# A minibinder against a single-stranded DNA-binding protein, swap by swap

We start with a 91-residue helical minibinder, set against the strands and loops of a single-stranded DNA-binding protein from Neisseriaceae.

Target sequence: MIDGVLSGKLLLPPKTMYTVRGTEYVIAKMTVYGYANSNLQVENLDGDIIAFDRAVCAELKNKKQGDVFSILGTITPILKKKPSTGQELPLTLYITARKLYDGYVTDQARGKGKIFQVLGC

Starting binder: SLRELAEYFAKQGDTRNIAIFILMLLRHQAKYAPEEDREFLEKVIEKAKKKYGLEDVELVEISDDDAEDLYEIIKEYPVYRIIFHDILGDQ

Modelled complex:
């Protein structure tokens, strides 16, 4: 598991779920943007998001399909395989969201530094 | 207690029993959900049963308190979160 910041685009409208006692959690899917420079190529990845924190849920459920945003969270890369062939699929990121930020976070937006420098919340 | 058993499964990495506990939770949630959410959760449960080889397993009823404990376990233990993501995200 990795703590970090990701940027990407919401792929589908978020889905709000409710426990029996009325506590909400939100699930969503996003395309997580990769990174490329002269030495490194990281392709876009699928991201599956779950949010339990009330403030994060409130922000996430108001996002629309195609919105670009960033997530600070716990990230688990999962290597999946096709059941029929055993072929390895691209990594999927399971993301437990702890904080959202509007917009995209890049080295270009913040200058050269750690990839996890974030535009303000 | 159910909480103690759930923590034991987390520490053992017992994927099968973790999936069972998550399905018990989701069925409990579905009982009280609006129809749209219930239909979604029922599809999720049936697909997960096939994925984890649980077609013949009887999902035992749990209390509201047990359900809340399982949500806390999911938040606390990585192996629960991973399987929870896997079950809910496989649409």
């Amino acid at each position: 598991m990795i703590d970090g910041v990701l940027s990407g685009k919401l792929l589908l409208p978020p889905k709000t779920m409710y426990t029996v006692r009325g506590t909400e959690y939100v699930i969503a899917k996003m395309t997580v943007y990769g990174y490329a420079n002269s030495n490194l190529q990281v392709e876009n990845l699928d991201g599956d998001i779950i949010a339990f924190d009330r403030a994060v849920c409130a922000e996430l459920k108001n996002k629309k399909q195609g919105d670009v945003f960033s997530i600070l969270g716990t990230i688990t890369p999962i290597l999946k395989k096709k059941p029929s062939t055993g072929q390895e699929l691209p990594l999927t990121l399971y993301i437990t969201a702890r904080k959202l930020y509007d917009g995209y976070v890049t080295d270009q937006a913040r200058g050269k530094g750690k990839i996890f420098q974030v535009l303000g919340c | 207690s159910l909480r103690e058993l759930a923590e034991y499964f987390a520490k053992q990495g017992d994927t099968r029993n973790i999936a069972i506990f998550i399905l018990m939770l989701l069925r409990h949630q579905a009982k009280y959900a609006p129809e749209e959410d219930r239909e979604f959760l029922e599809k999720v449960i049936e697909k997960a049963k096939k994925k984890y080889g649980l077609e013949d397993v009887e999902l035992v009823e749990i209390s509201d308190d047990d359900a809340e404990d399982l949500y806390e376990i999911i938040k606390e233990y990585p192996v629960y979160r991973i399987i929870f993501h896997d079950i809910l995200g496989d649409q």

Binder helices 2 and 4 flank the target's stretch from Y18 to R21. Helix 3 lies over target K15, M17 and I27, while helix 5 covers a patch around target I49, I50 and Y94.

Nothing here is measured: the structures are computed, and each effect on binding reflects how a prediction model rates the interface. We compare each variant with the best so far, the working design. Swaps always name binder residues.

## H28Q

H28, on helix 2, rests against target V20. Glutamine here is predicted to stabilize the complex, so it enters the working design. Q28 keeps that contact, while binder D64 and A67 join it and E68 hydrogen-bonds to the V20 backbone. Perhaps a flexible side chain lets helix 4 settle closer.

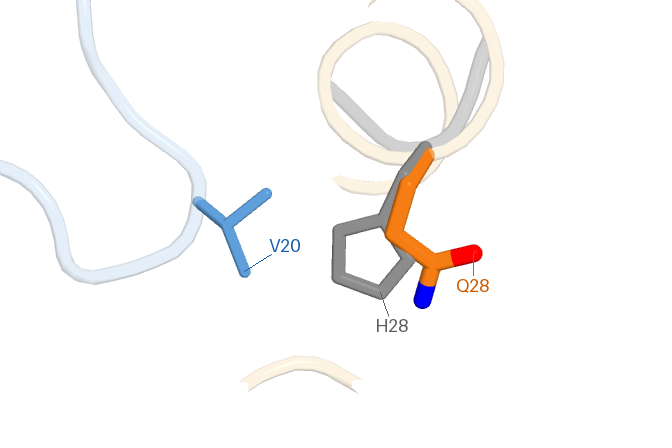
H28Q beside target V20, with the old side chain gray, the new one orange and target residues blue. In every panel, a dashed line is a polar contact in that particular model; a bond that most other predictions lack is treated as absent in the text.

## E68D

On helix 4, E68 leans on target R21 and hydrogen-bonds to T19 and the backbone of V20 and R21. The calculation is indifferent to aspartate, and E68 stays. The shorter acid gives up those bonds but forms a salt bridge with R21, plausibly an even trade.

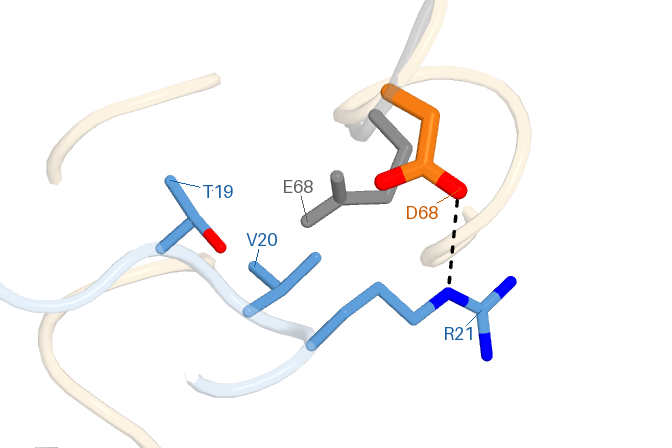
E68D with target T19, V20 and R21.

## F40E

F40 extends from helix 3 across target K15, M17 and I27. Glutamate is a predicted loss. It makes a salt bridge with K15 but abandons the ring's packing, suggesting that covering this greasy surface matters more than pairing a charge.

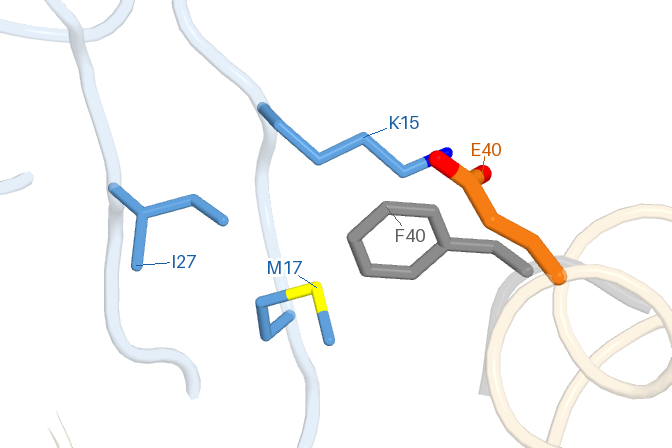
F40E with target K15, M17 and I27.

## Q29F

Q29, on helix 2, lies against target Y18 and Y25, hydrogen-bonding to the backbone of Y18 and to Y25. Phenylalanine comes out about level by the score and is not adopted. The hydrogen bonds vanish, but the ring meets target T19, V20 and Y25, and that broad contact may compensate.

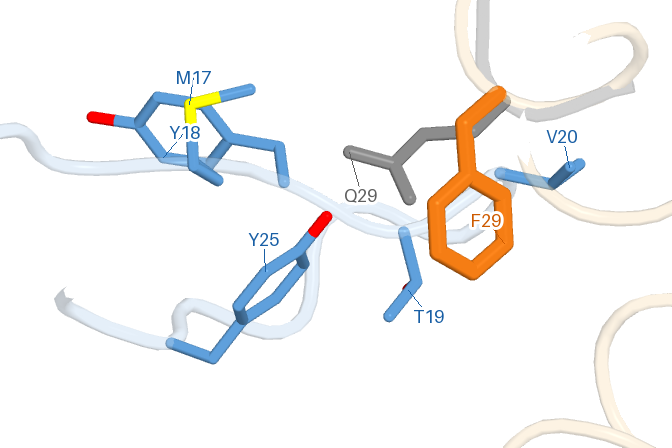
Q29F with target M17 through V20 and Y25.

## Y71N

Y71, on helix 4, sits against target T19. Asparagine is strongly disfavored by the calculation. The model can no longer place the binder reliably, so we cannot read new contacts. The large ring may be a support that a small amide cannot replace.

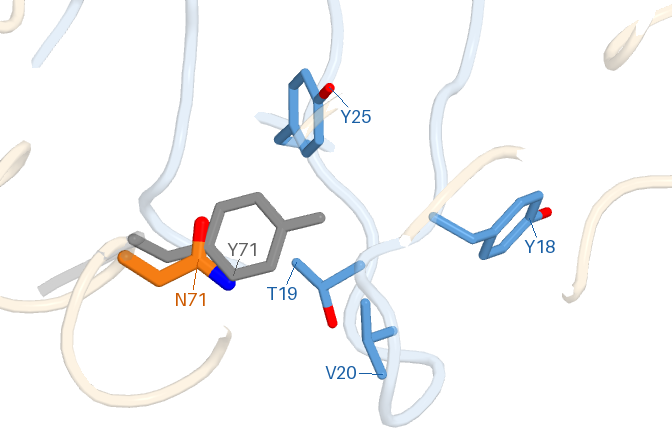
Y71N laid onto the earlier design's pose, with target Y18, T19, V20 and Y25.

## D37N

D37, on helix 3, forms a salt bridge with target K15. Its neutral counterpart, asparagine, brings a predicted gain, and we carry it forward. N37 hydrogen-bonds to the backbone of target T16, while binder Q29 picks up T19 and P34 picks up Y18. An amide can donate a hydrogen bond as well as accept one, which may suit this strand better than a charge.

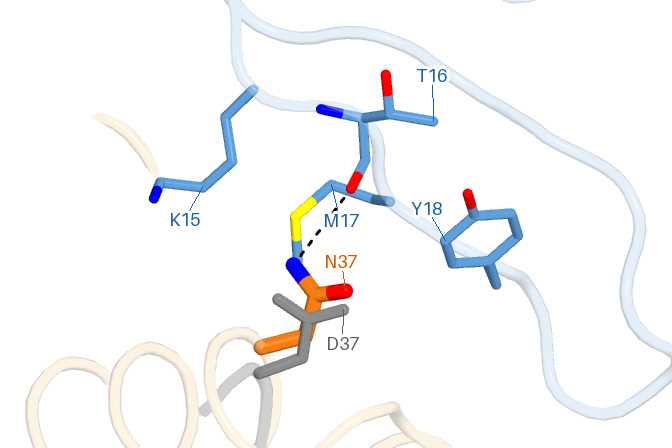
D37N with target K15 through Y18.

## Q29L

Q29 now touches target T19 as well as holding Y18 and Y25. Leucine is predicted to destabilize the complex severely. It reaches T19, V20 and Y25 without hydrogen bonds, and binder Q28 and Y71 lose interactions with V20. Phenylalanine was tolerated on the earlier design, so lost bonds may be only part of the story: leucine may also lack the surface to make up for them.

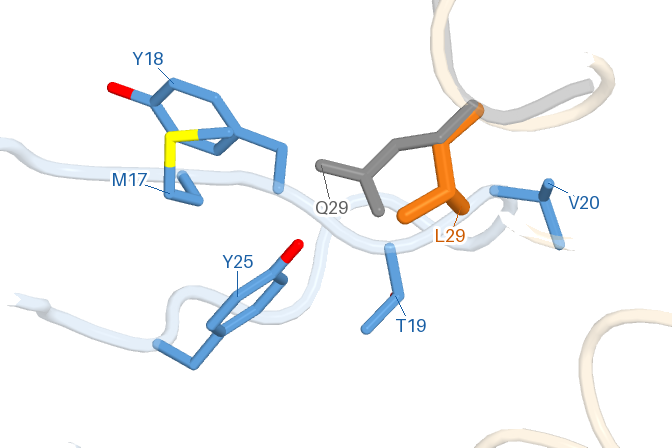
Q29L with target M17 through V20 and Y25.

## D86E

On helix 5, D86 touches target Y94 and hydrogen-bonds to it. Lengthening it to glutamate leaves the prediction essentially unchanged, so we keep D86. The contact survives without the bond, which therefore seems dispensable.

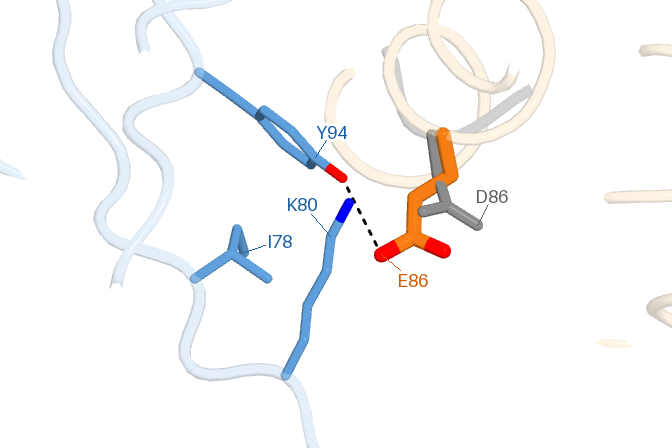
D86E with target I78, K80 and Y94.

## D64S

D64, on helix 4, abuts target V20. Serine is neither favored nor disfavored, and the working design stands. It only grazes V20 and R21, so this position probably contributes little.

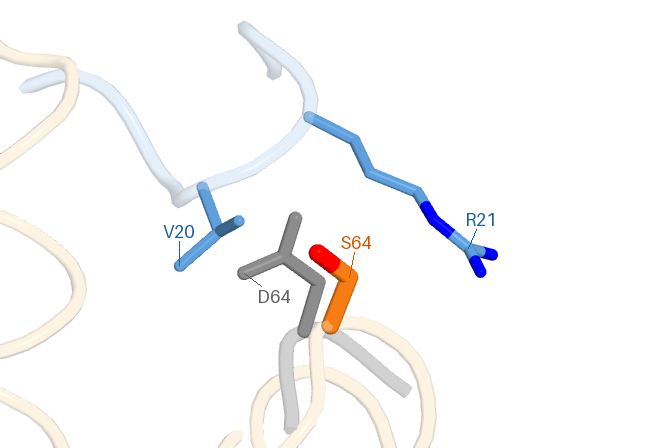
D64S with target V20 and R21.

## L88V

L88, on helix 5, just brushes target Y25, I27 and I50. With valine the score holds steady, and leucine remains. V88 settles against I27, but apparently either nonpolar side chain serves at this margin.

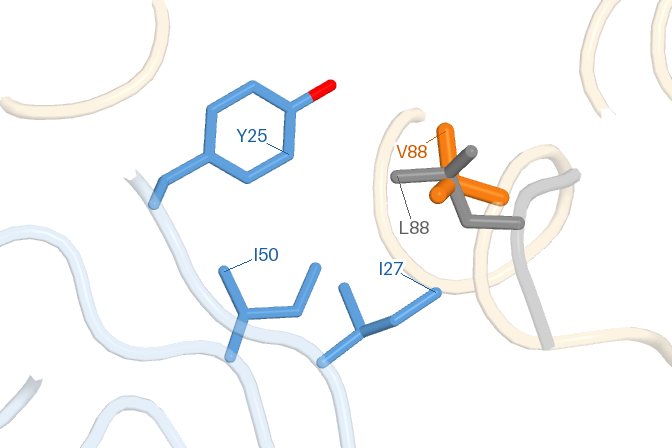
L88V with target Y25, I27 and I50.

## I82D

I82, also on helix 5, lies against target T76 and Y94. Aspartate yields no clear predicted gain or loss and is set aside. It keeps both neighbors and hydrogen-bonds to T76, while binder R81 reaches target T96. These additions may offset the loss of nonpolar bulk.

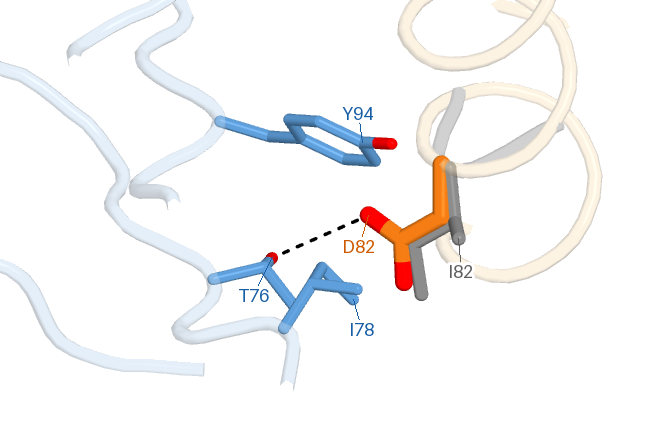
I82D with target T76, I78 and Y94.

## L26Y

L26, on helix 2, makes only glancing contact with target Y25. The tyrosine variant is inferior by the score. Its contact is just as faint, so the interface does not explain the result. The larger ring might disturb the binder's own packing.

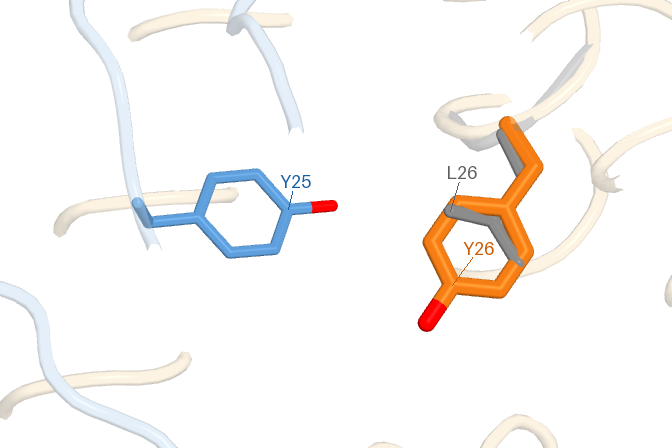
L26Y with target Y25.

## H85R

H85, on helix 5, nestles among target I49, I50, Y94 and I95. The calculation rates arginine about the same, so we stay with histidine. R85 spans target I27 and D48 through I50, hydrogen-bonding to the backbone of A28 and I49. However, it leaves Y94 and I95, and binder G89 loses its backbone bond to target K29. The changes plausibly cancel.

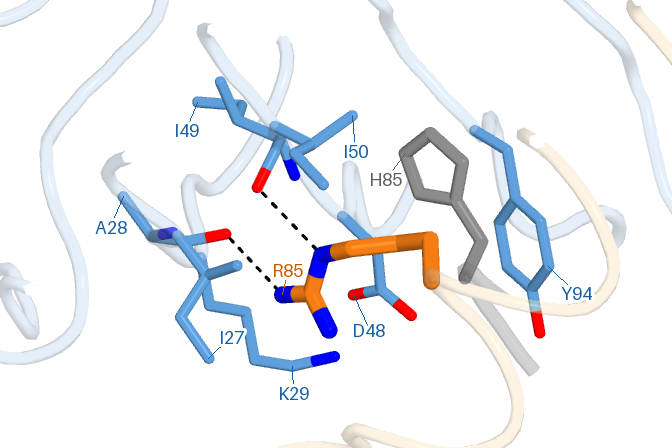
H85R with target I27 through K29, D48 through I50, and Y94.

## N37Y

N37 holds the backbone of target T16 through a hydrogen bond. Tyrosine produces a large predicted loss. It lies against target M17 and Y18 and bonds to the Y18 backbone, but binder Q29 loses its packing with Y18 and Y25, and P34 loses Y18. The ring seems to win its contacts by crowding out its neighbors.

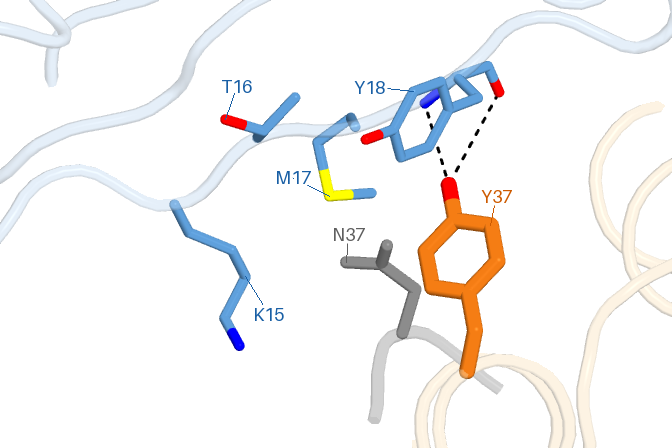
N37Y with target K15 through Y18.

## H85M

We return to H85, among target I49, I50, Y94 and I95. Methionine is favored by the calculation and joins the working design. It keeps those partners and adds D48, although binder F84 slips off target F52. Binder R81 bonds to target T96 and Y71 leans on V20, but both also happened with arginine. The likelier advantage is a flexible, nonpolar chain that fits this largely hydrophobic patch without leaving Y94 and I95.

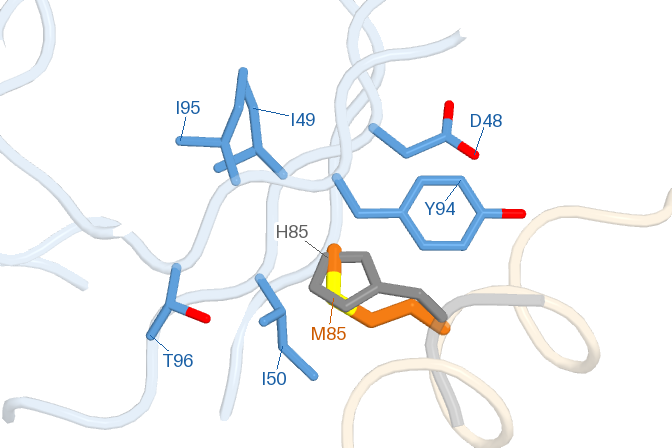
H85M with target D48 through I50 and Y94 through T96.

## D64N

D64 still borders target V20. Asparagine makes no real difference to the score and is not kept. It preserves the contact, with some reshuffling of binder E68 and Y71 around V20. As with serine, removing the charge appears to matter little.

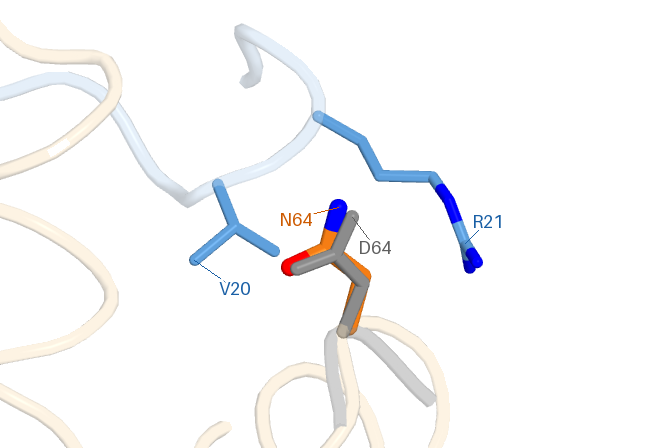
D64N with target V20 and R21.

## F40Y

F40 continues to cover target K15, M17 and I27. Tyrosine is predicted to leave stability about where it was, so phenylalanine stays. The same partners remain in contact, which fits the idea that the ring does the work.

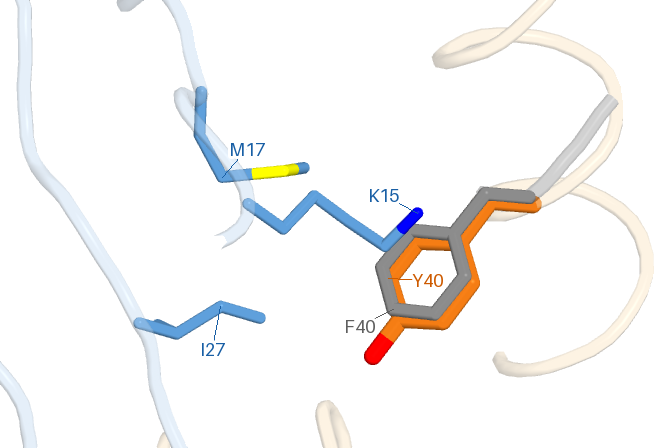
F40Y with target K15, M17 and I27.

## Q29L with M85 in place

Q29 still touches target Y18, T19 and Y25, with its hydrogen bonds intact. Leucine is far inferior by the score here too. It touches only T19 and V20, and binder Q28 and Y71 let go of V20. The improvement on helix 5 evidently cannot make up for this disruption.

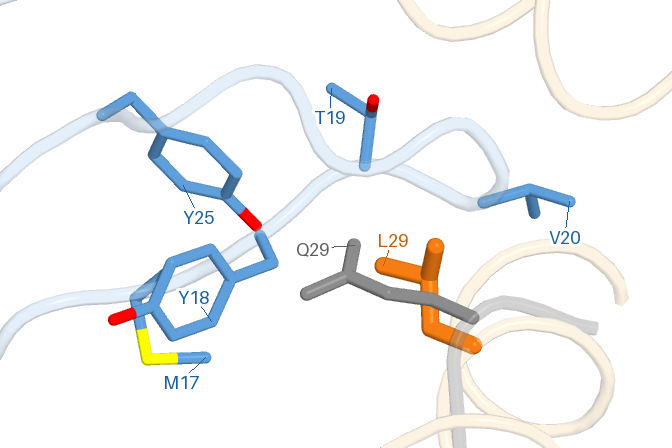
Q29L with target M17 through V20 and Y25.

## What this target wants

The best design is H28Q + D37N + H85M. It is far superior to the start by the score, and its interface is predicted with confidence.

Final binder: SLRELAEYFAKQGDTRNIAIFILMLLRQQAKYAPEENREFLEKVIEKAKKKYGLEDVELVEISDDDAEDLYEIIKEYPVYRIIFMDILGDQ

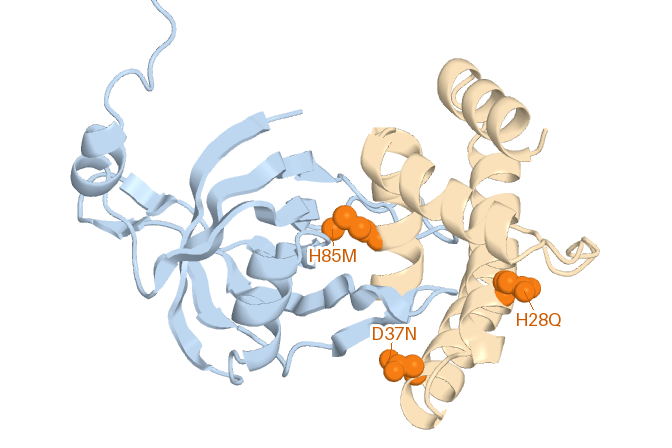
The whole final complex, with the target pale blue, the binder pale orange and the side chains that differ from the start as orange spheres.

The predictions favor a close fit along the target's stretch from K15 to R21. On the binder, that means glutamine at 28 beside target V20, glutamine at 29 bonding to Y18 and Y25, and asparagine at 37 reaching the T16 backbone. Phenylalanine can stand in at 29, at least in the design where it is tried.

They also favor keeping tyrosine at binder position 71, an aromatic ring at 40 over target M17 and I27, and methionine at 85 among target I49, I50, Y94 and I95. Binder positions 64, 68, 82, 86 and 88 tolerate the alternatives tried, without predicted benefit.

The swaps to avoid, by these calculations, are leucine at 29, tyrosine at 26 or 37, and trading the rings at 40 and 71 for smaller polar side chains. On this surface, packing and well-placed hydrogen bonds appear to count for more than a salt bridge to target K15.